# A helical minibinder against a virion structural protein

The binder covered a patch of loops and adjoining strands on its target, a virion structural protein. This surface was rich in small alanine and threonine side chains, and also offered a leucine, several acidic groups and backbone available for hydrogen bonding.

Target sequence: MANVFKLATKANVGVTTVGIYTAPLATTTTIIGITLANISGSGINVAVGITRATADDVSILKNVPIPQGSSLEFMNGNKLVLEATDTLTATSDVSASLDVSVTLLEMT

Starting binder, 84 residues: DSELIRYFRKHPKAPRRLAKLFRKDPERGRRKFRRFLEVLREQGVFAGLSDAEREKIIRDMQKIFEKLSPEQQKEVVRILREVL

The predicted pose of the binder on its target:
């Protein structure tokens, strides 16, 4: 059994939903923190979700505003556990407007 | 055994949940199973496998999903052949 801390990032997230991190096969992943940084010149609305292979997809954040010059860190002590092949996703309503950083622990 | 087969044998809840979804909502079951396999392909789980190794995965998956109806088992095989 191995425990590895990692950082997963995605820069310039826009209106097309993207995968930030997908848990590898035979891995249980604990998401420790998610930071959403507005890198645009305007307010944006963001979404964060989990795409799942063996259960329904779920939204974590939907239509959440982030002001210009601001970032959001929403885990606030709660932990998310991803099963193998679960994918953490993000979207913004403004092109190339969102940087996402995810701190996680992989347990194999 | 392949990495996928070892995973399913160690984690029997995963194939059990997929089988349950196939029975209750066949269209969603097919979509989720295909997506699952496509993620594994993107992760390189099937890279470098011979035709014989791919066929062995299909046979092992038929055994894992043996409680599905014959028609649903044919769907599982079809999806595996399309993605692998």
């Amino acid at each position: 059994m191995a425990n590895v801390f990692k950082l997963a990032t995605k820069a310039n997230v826009g209106v097309t939903t993207v995968g930030i991190y997908t848990a590898p096969l035979a891995t249980t992943t604990t998401i420790i923190g998610i930071t959403l940084a507005n890198i645009s010149g305007s307010g944006i609305n963001v979404a964060v979700g989990i795409t799942r292979a063996t259960a329904d997809d779920v939204s974590i954040l939907k239509n959440v505003p982030i002001p210009q010059g601001s970032s959001l860190e929403f885990m606030n002590g709660n932990k998310l556990v991803l099963e193998a092949t679960d994918t953490l996703t993000a979207t913004s309503d403004v092109s190339a407007s969102l940087d996402v950083s995810v701190t996680l622990l992989e347990m194999t | 055994d392949s990495e996928l087969i070892r995973y399913f044998r160690k984690h029997p809840k995963a194939p059990r949940r997929l089988a349950k979804l196939f029975r209750k909502d066949p269209e969603r079951g097919r979509r989720k199973f295909r997506r699952f396999l496509e993620v594994l392909r993107e992760q390189g789980v099937f890279a470098g496998l011979s035709d014989a190794e791919r066929e062995k995965i299909i046979r092992d998956m038929q055994k894992i999903f043996e409680k599905l109806s014959p028609e649903q088992q044919k769907e599982v095989v079809r999806i595996l052949r399309e993605v692998l």

All structures and outcomes described here were computed, and none was measured in an experiment. Each variant was built on the baseline, the best design up to that point, and compared with it.

## 1. Lys32 to Tyr

By the model's reckoning, the Lys32 to Tyr variant was a far weaker binder than the baseline. Lys32, in the binder's third helix, had formed a salt bridge with target Asp57, hydrogen-bonded to the backbone of Arg52 and Ala55, and rested against Ala53. Tyrosine lacks lysine's flexible, charged tip and probably could not sustain this network. The variant could not be placed reliably on the target.

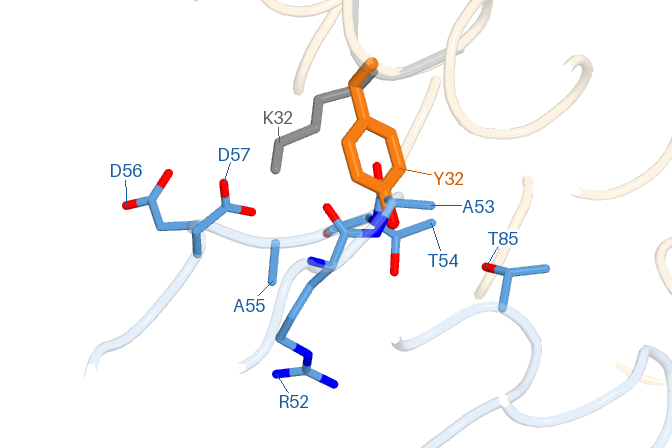
Lys32 to Tyr is overlaid on the earlier pose, with the old side chain gray, the new one orange and target residues, including Arg52, Ala55 and Asp57, blue. Here and below, any dashes link polar atoms that lie close in one sampled model; the text follows the consensus of the predictions, so the two can differ.

## 2. Tyr7 to Ala

The Tyr7 to Ala variant was expected to bind less tightly than the baseline. From the binder's first helix, Tyr7 had spanned target Leu25, Ala26 and Ala84, whereas alanine reached only Leu25. Binder Glu3 also lost touch with Leu25. Binder His11 gained a contact with Ala26, but apparently could not make up for the missing ring.

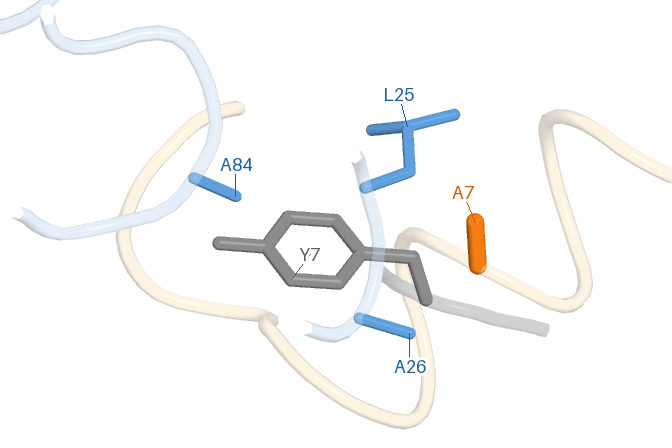
Tyr7 to Ala is shown beside target Leu25, Ala26 and Ala84.

## 3. Lys32 to Val

Lys32 to Val produced much looser predicted binding than the baseline, with no dependable binding arrangement. Valine is short and nonpolar, unable to pair with target Asp57 or donate side-chain hydrogen bonds to the nearby backbone. With both a large and a small replacement faring badly, the likely requirement was lysine's charge and reach.

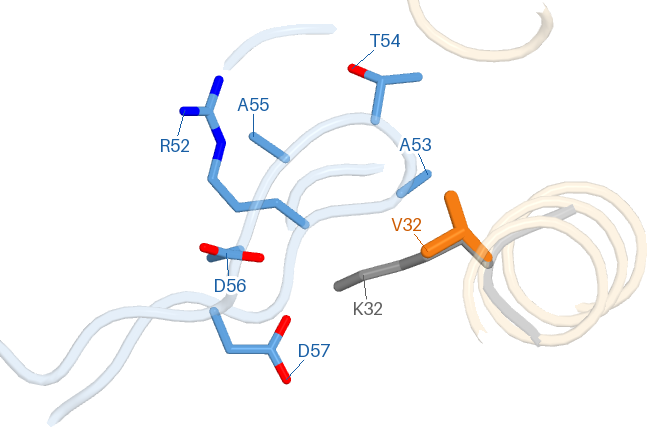
Lys32 to Val is overlaid on the earlier pose near target Arg52 through Asp57.

## 4. Phe36 to His

Phe36 to His greatly destabilized the modelled complex. In the third helix, Phe36 had lain against target Ala53 and Thr85, whose methyl groups suit a nonpolar ring. The smaller, more polar histidine may have been costly to bury there, although its position was too uncertain to confirm this.

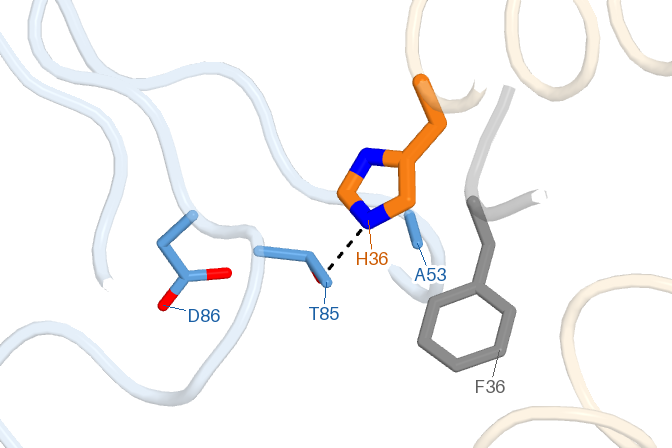
Phe36 to His is shown with target Ala53, Thr85 and Asp86.

## 5. Tyr7 to Met

The model estimated that Tyr7 to Met diminished binding. Methionine preserved hydrophobic character, but a flexible chain was presumably a poorer cover for target Leu25, Ala26 and Ala84 than a broad ring. Its own contacts could not be assigned with confidence.

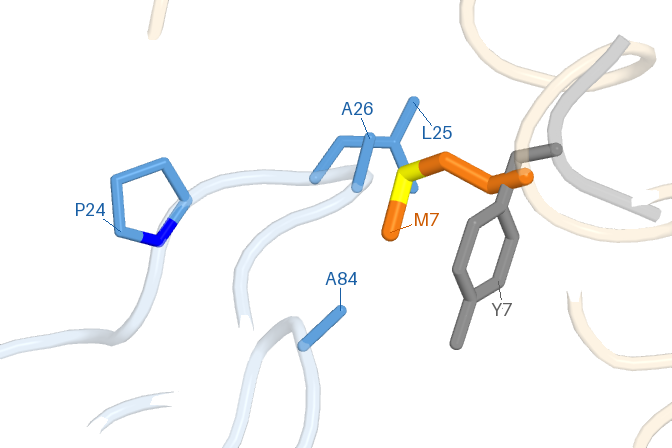
Tyr7 to Met is overlaid on the earlier pose beside target Leu25, Ala26 and Ala84.

## 6. Tyr7 to Gln

Against the baseline, Tyr7 to Gln lost on predicted binding. No reliable geometry emerged, but glutamine would have offered a polar amide to the three nonpolar target side chains that tyrosine had covered, a plausible mismatch.

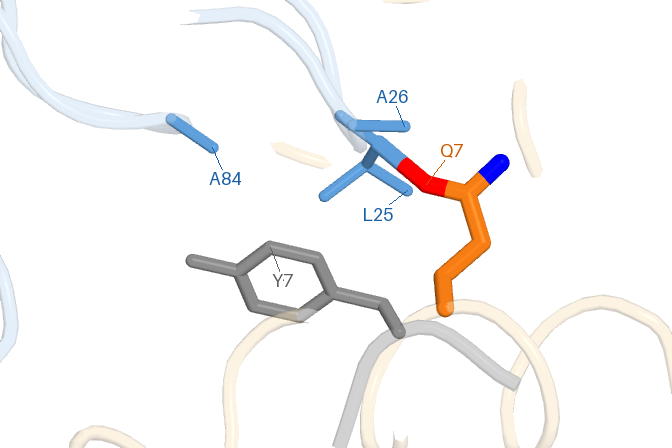
Tyr7 to Gln is shown with target Leu25, Ala26 and Ala84.

## 7. Arg35 to Lys and Leu40 to Met

The variant combining Arg35 to Lys with Leu40 to Met was, by the model's reckoning, a far weaker binder. Both positions lay in the third helix, where Arg35 had grazed target Thr51 and Leu40 had pressed against target Leu25. Although the substitutions preserved charge and hydrophobicity, the binder's placement became uncertain, and the loss could not be assigned to either one.

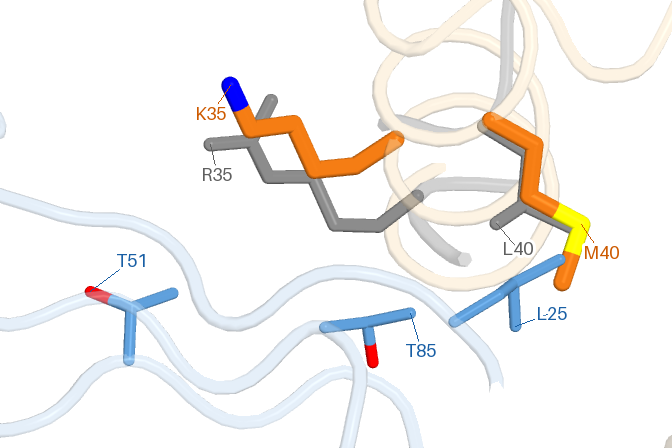
Arg35 to Lys and Leu40 to Met are shown with target Leu25, Thr51 and Thr85.

## 8. Tyr7 to Phe and Leu40 to Tyr

The variant carrying Tyr7 to Phe and Leu40 to Tyr was expected to bind much less tightly. Both original residues had touched target Leu25. Phenylalanine removed only a hydroxyl, while tyrosine at position 40 added bulk that may have crowded this shared site. Without a trustworthy structure or separate variants, the two effects remained entangled.

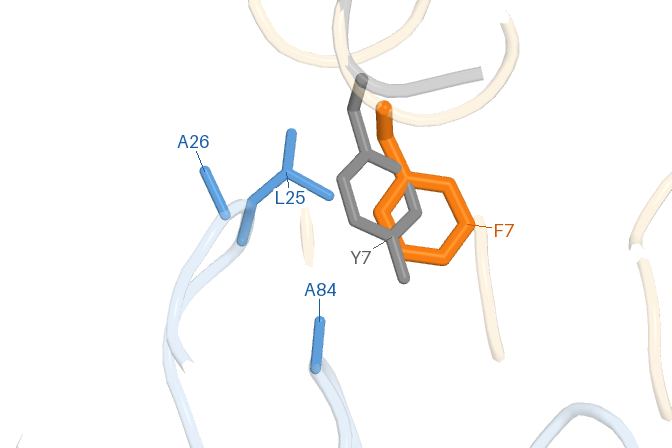
Tyr7 to Phe is overlaid on the earlier pose near target Leu25, Ala26 and Ala84.

## 9. Leu18 to Phe

Leu18 to Phe produced tighter predicted binding and was carried forward as the new baseline. At this position in the second helix, both side chains lay against target Thr54, but the ring offered a broader surface. Elsewhere, binder Phe36 exchanged its contact with target Ala53 for one with Leu25. Either fuller coverage of Thr54 or this repacking could have contributed.

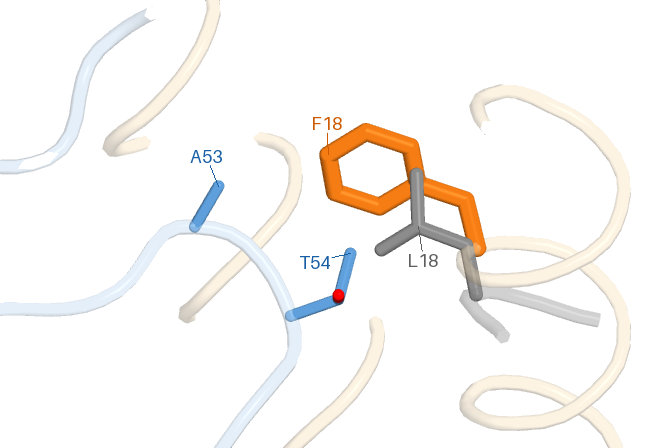
Leu18 to Phe is shown beside target Ala53 and Thr54.

## 10. Arg17 to Tyr and Leu40 to Tyr

Together, Arg17 to Tyr and Leu40 to Tyr strongly destabilized the predicted complex. Arg17, in the second helix, had touched target Thr54 and formed a salt bridge with Glu83. Tyr17 instead lay along target Ala53 through Asp56, hydrogen-bonding to Asp56 and the Ala55 backbone, while Tyr40 reached Thr85 as well as Leu25.

The binder also shifted. Its Phe18 and Phe36 met target Ala53, and its Val39 met Thr22, but its Glu3 left Leu25 and its Tyr7 left both Leu25 and Ala26. The new contacts apparently did not repay the loss of the salt bridge and first-helix packing.

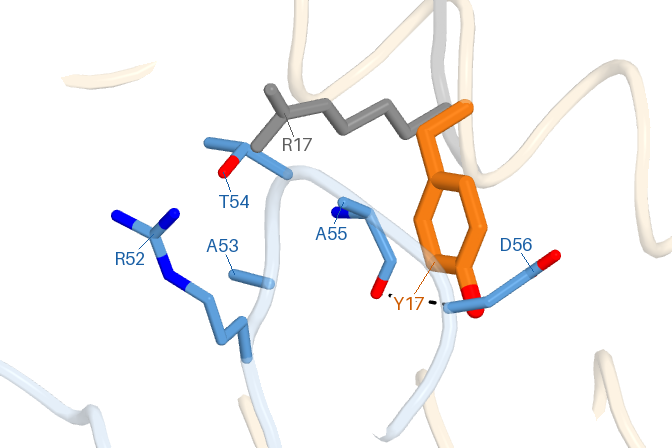
Arg17 to Tyr is shown near target Arg52 through Asp56, with the old binder overlaid on the new pose.

## 11. Lys32 to Phe and Arg35 to Ala

The model estimated that Lys32 to Phe with Arg35 to Ala sharply diminished binding. In this baseline, Arg35 had rested on target Thr51 and hydrogen-bonded to Thr87, while Lys32 held Asp57 and the neighboring backbone. Neither new side chain could supply those polar interactions, which may explain why no convincing arrangement was found.

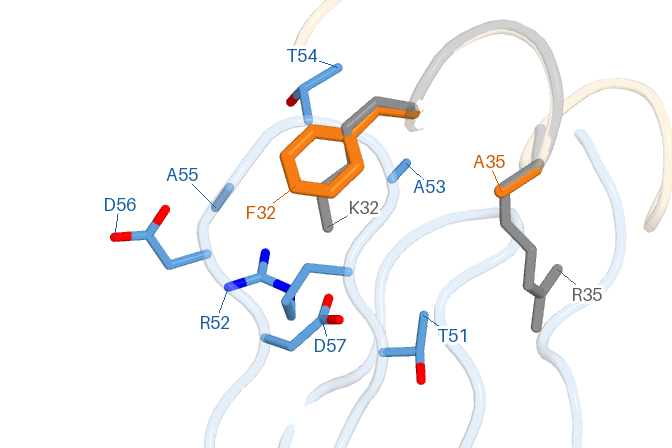
Lys32 to Phe and Arg35 to Ala are overlaid on the earlier pose near target Thr51 through Asp57.

## 12. Arg23 to Lys and Leu40 to Met

Against the baseline, Arg23 to Lys with Leu40 to Met lost heavily on predicted binding. Position 23, in the second helix, made no lasting target contact with either side chain. Met40 still touched target Leu25, but binder Phe36 no longer did. Disturbed packing around methionine was therefore a reasonable suspicion, though that substitution was not isolated.

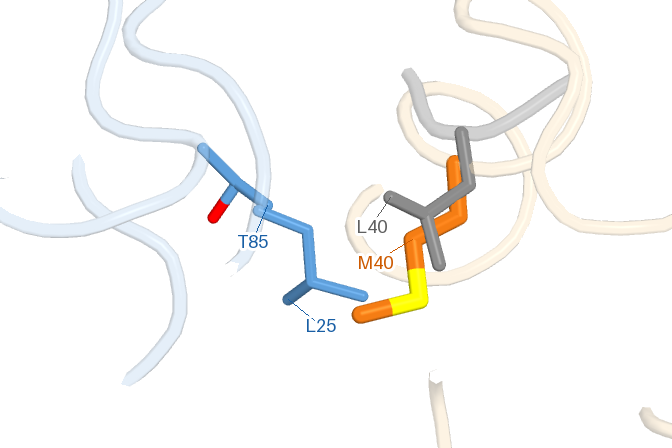
Leu40 to Met is shown with target Leu25 and Thr85.

## 13. Tyr7 to Met

By the model's reckoning, Tyr7 to Met gave a far weaker binder than the baseline, which now contained Phe18. Methionine kept the contact with target Leu25 but missed Ala26 and Ala84, and binder Phe36 also parted from Leu25. This supported the inference that tyrosine's breadth mattered.

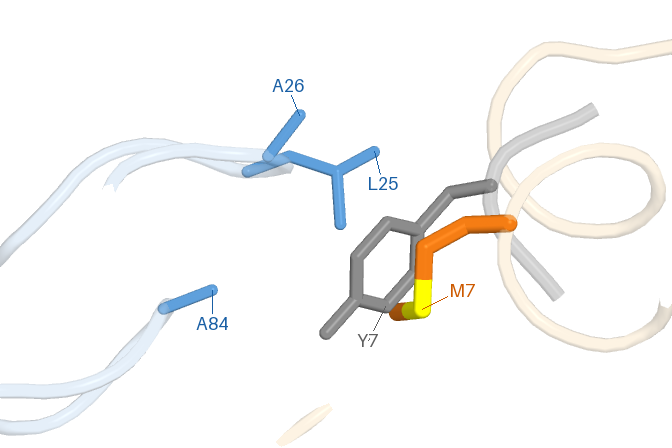
Tyr7 to Met is shown beside target Leu25, Ala26 and Ala84.

## 14. Leu21 to Ala

The Leu21 to Ala variant was expected to bind less tightly. Leu21, a helical turn from Phe18, had also leaned on target Thr54, whereas alanine made no consistent contact. Binder Phe36 regained target Ala53, but this seemingly did not offset the reduced cover over the threonine.

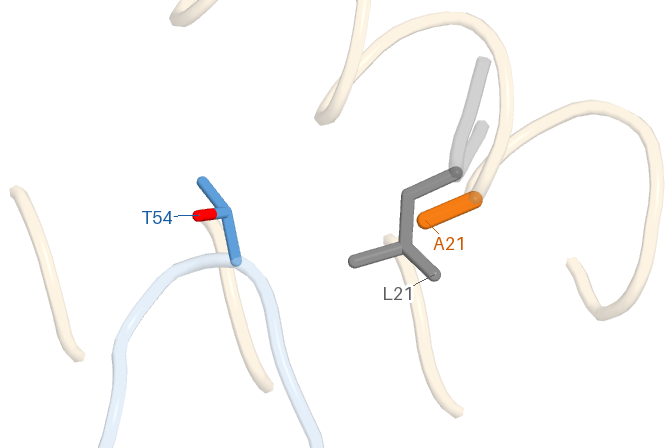
Leu21 to Ala is shown with target Thr54.

## 15. Leu40 to Val

Leu40 to Val produced tighter computed binding and joined Phe18 in the baseline. Both leucine and valine contacted target Leu25, so the contacts alone did not explain the gain. The shorter side chain may have fitted more easily among the other binder residues around Leu25.

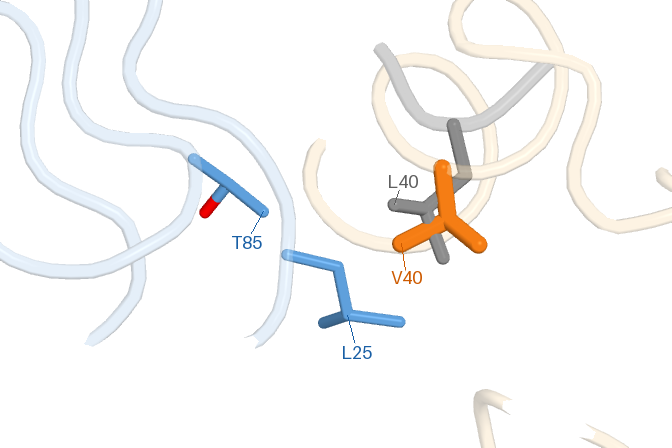
Leu40 to Val is shown beside target Leu25 and Thr85.

## 16. Val45 to Thr

Val45 to Thr destabilized the modelled complex. Val45, in a binder loop, had sat against target Leu25, which threonine only brushed. The two side chains have similar shapes, so exchanging a methyl for a hydroxyl probably weakened a hydrophobic contact.

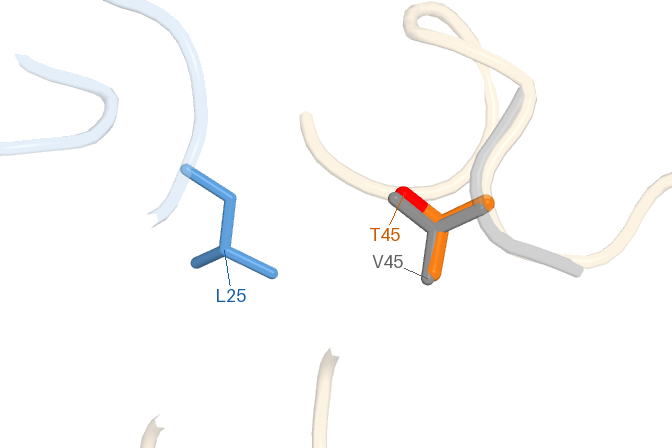
Val45 to Thr is shown with target Leu25.

## 17. Tyr7 to Ile and Val40 to Asn

The model estimated that Tyr7 to Ile with Val40 to Asn greatly diminished binding, and it left the binder's position unresolved. One substitution removed the ring spanning target Leu25, Ala26 and Ala84, and the other made a nonpolar partner of Leu25 polar. Either could have been costly.

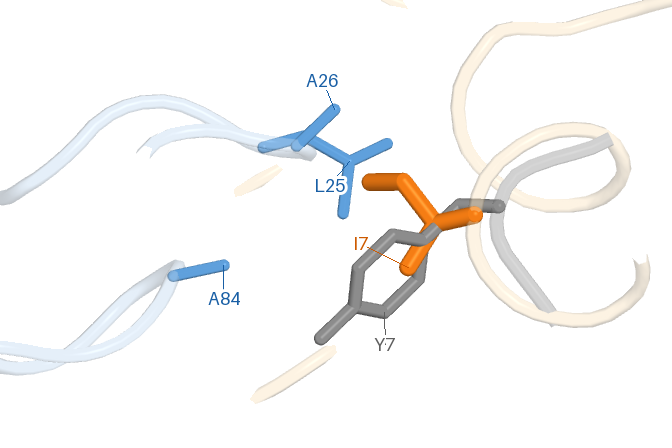
Tyr7 to Ile is overlaid on the earlier pose beside target Leu25, Ala26 and Ala84.

## 18. Glu3 to Pro and Arg28 to Lys

Against the baseline, Glu3 to Pro with Arg28 to Lys won on predicted binding, and both substitutions were kept. Glu3 had rested on target Leu25, which proline only skimmed. In the third helix, Lys28 preserved arginine's salt bridge with target Asp56. Proline is often tolerated near the start of a helix, as here, but the contacts neither explained the gain nor showed which substitution caused it.

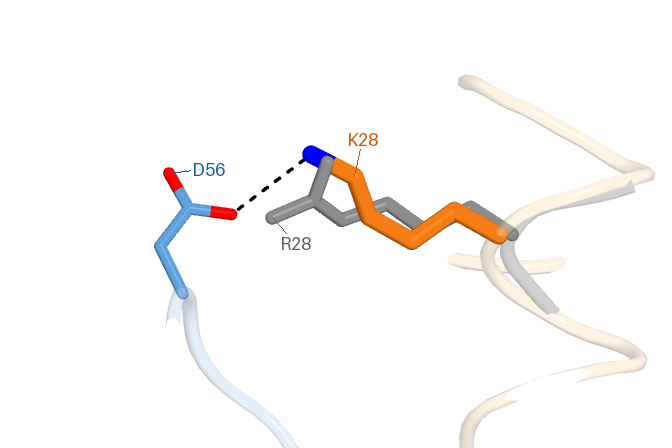
Arg28 to Lys is shown with target Asp56.

## The resulting design

The best design carried Glu3 to Pro, Leu18 to Phe, Arg28 to Lys and Leu40 to Val. It was predicted to bind far better than the starting design, with a confidently modelled interface.

Final sequence: DSPLIRYFRKHPKAPRRFAKLFRKDPEKGRRKFRRFLEVVREQGVFAGLSDAEREKIIRDMQKIFEKLSPEQQKEVVRILREVL

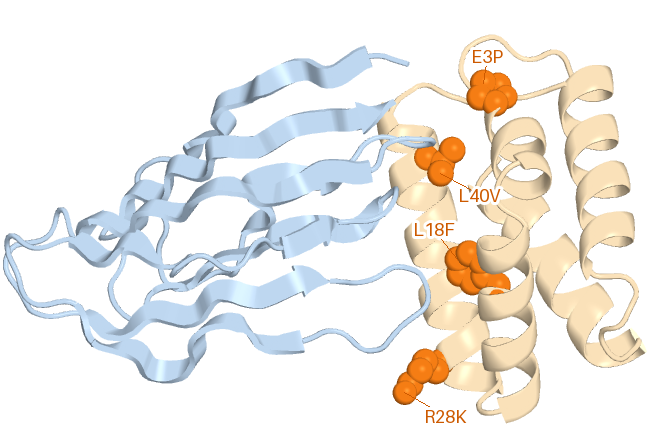
The whole final complex is shown with the target pale blue, the binder pale orange and side chains that differ from the start as orange spheres.

## What the target wanted from a binder

The predictions favored a largely nonpolar enclosure for target Leu25, formed by binder Tyr7, Phe36 and Val40, with valine preferred to threonine at nearby position 45. Position 7 did best with tyrosine, which also reached target Ala26 and Ala84, and position 40 with a compact hydrophobic side chain. At target Thr54, they favored fuller packing, from phenylalanine at binder position 18 and leucine at 21.

Around this packing, the favored design matched acidic groups with positive charges: binder Lys32 with target Asp57, Lys28 with Asp56, and Arg17 with Glu83. Lys32, which also bonded to target backbone, had the clearest support, since every replacement fared far worse. Binder Arg35 and Gln43 added hydrogen bonds and Val39 covered target Thr85, though none was varied alone.

The predictions argued against removing the charge at position 32, giving up the tyrosine at 7, shortening 21 or adding polarity at 36 or 45. Methionine, tyrosine and asparagine at position 40 also appeared unfavorable, although each was seen only alongside another substitution.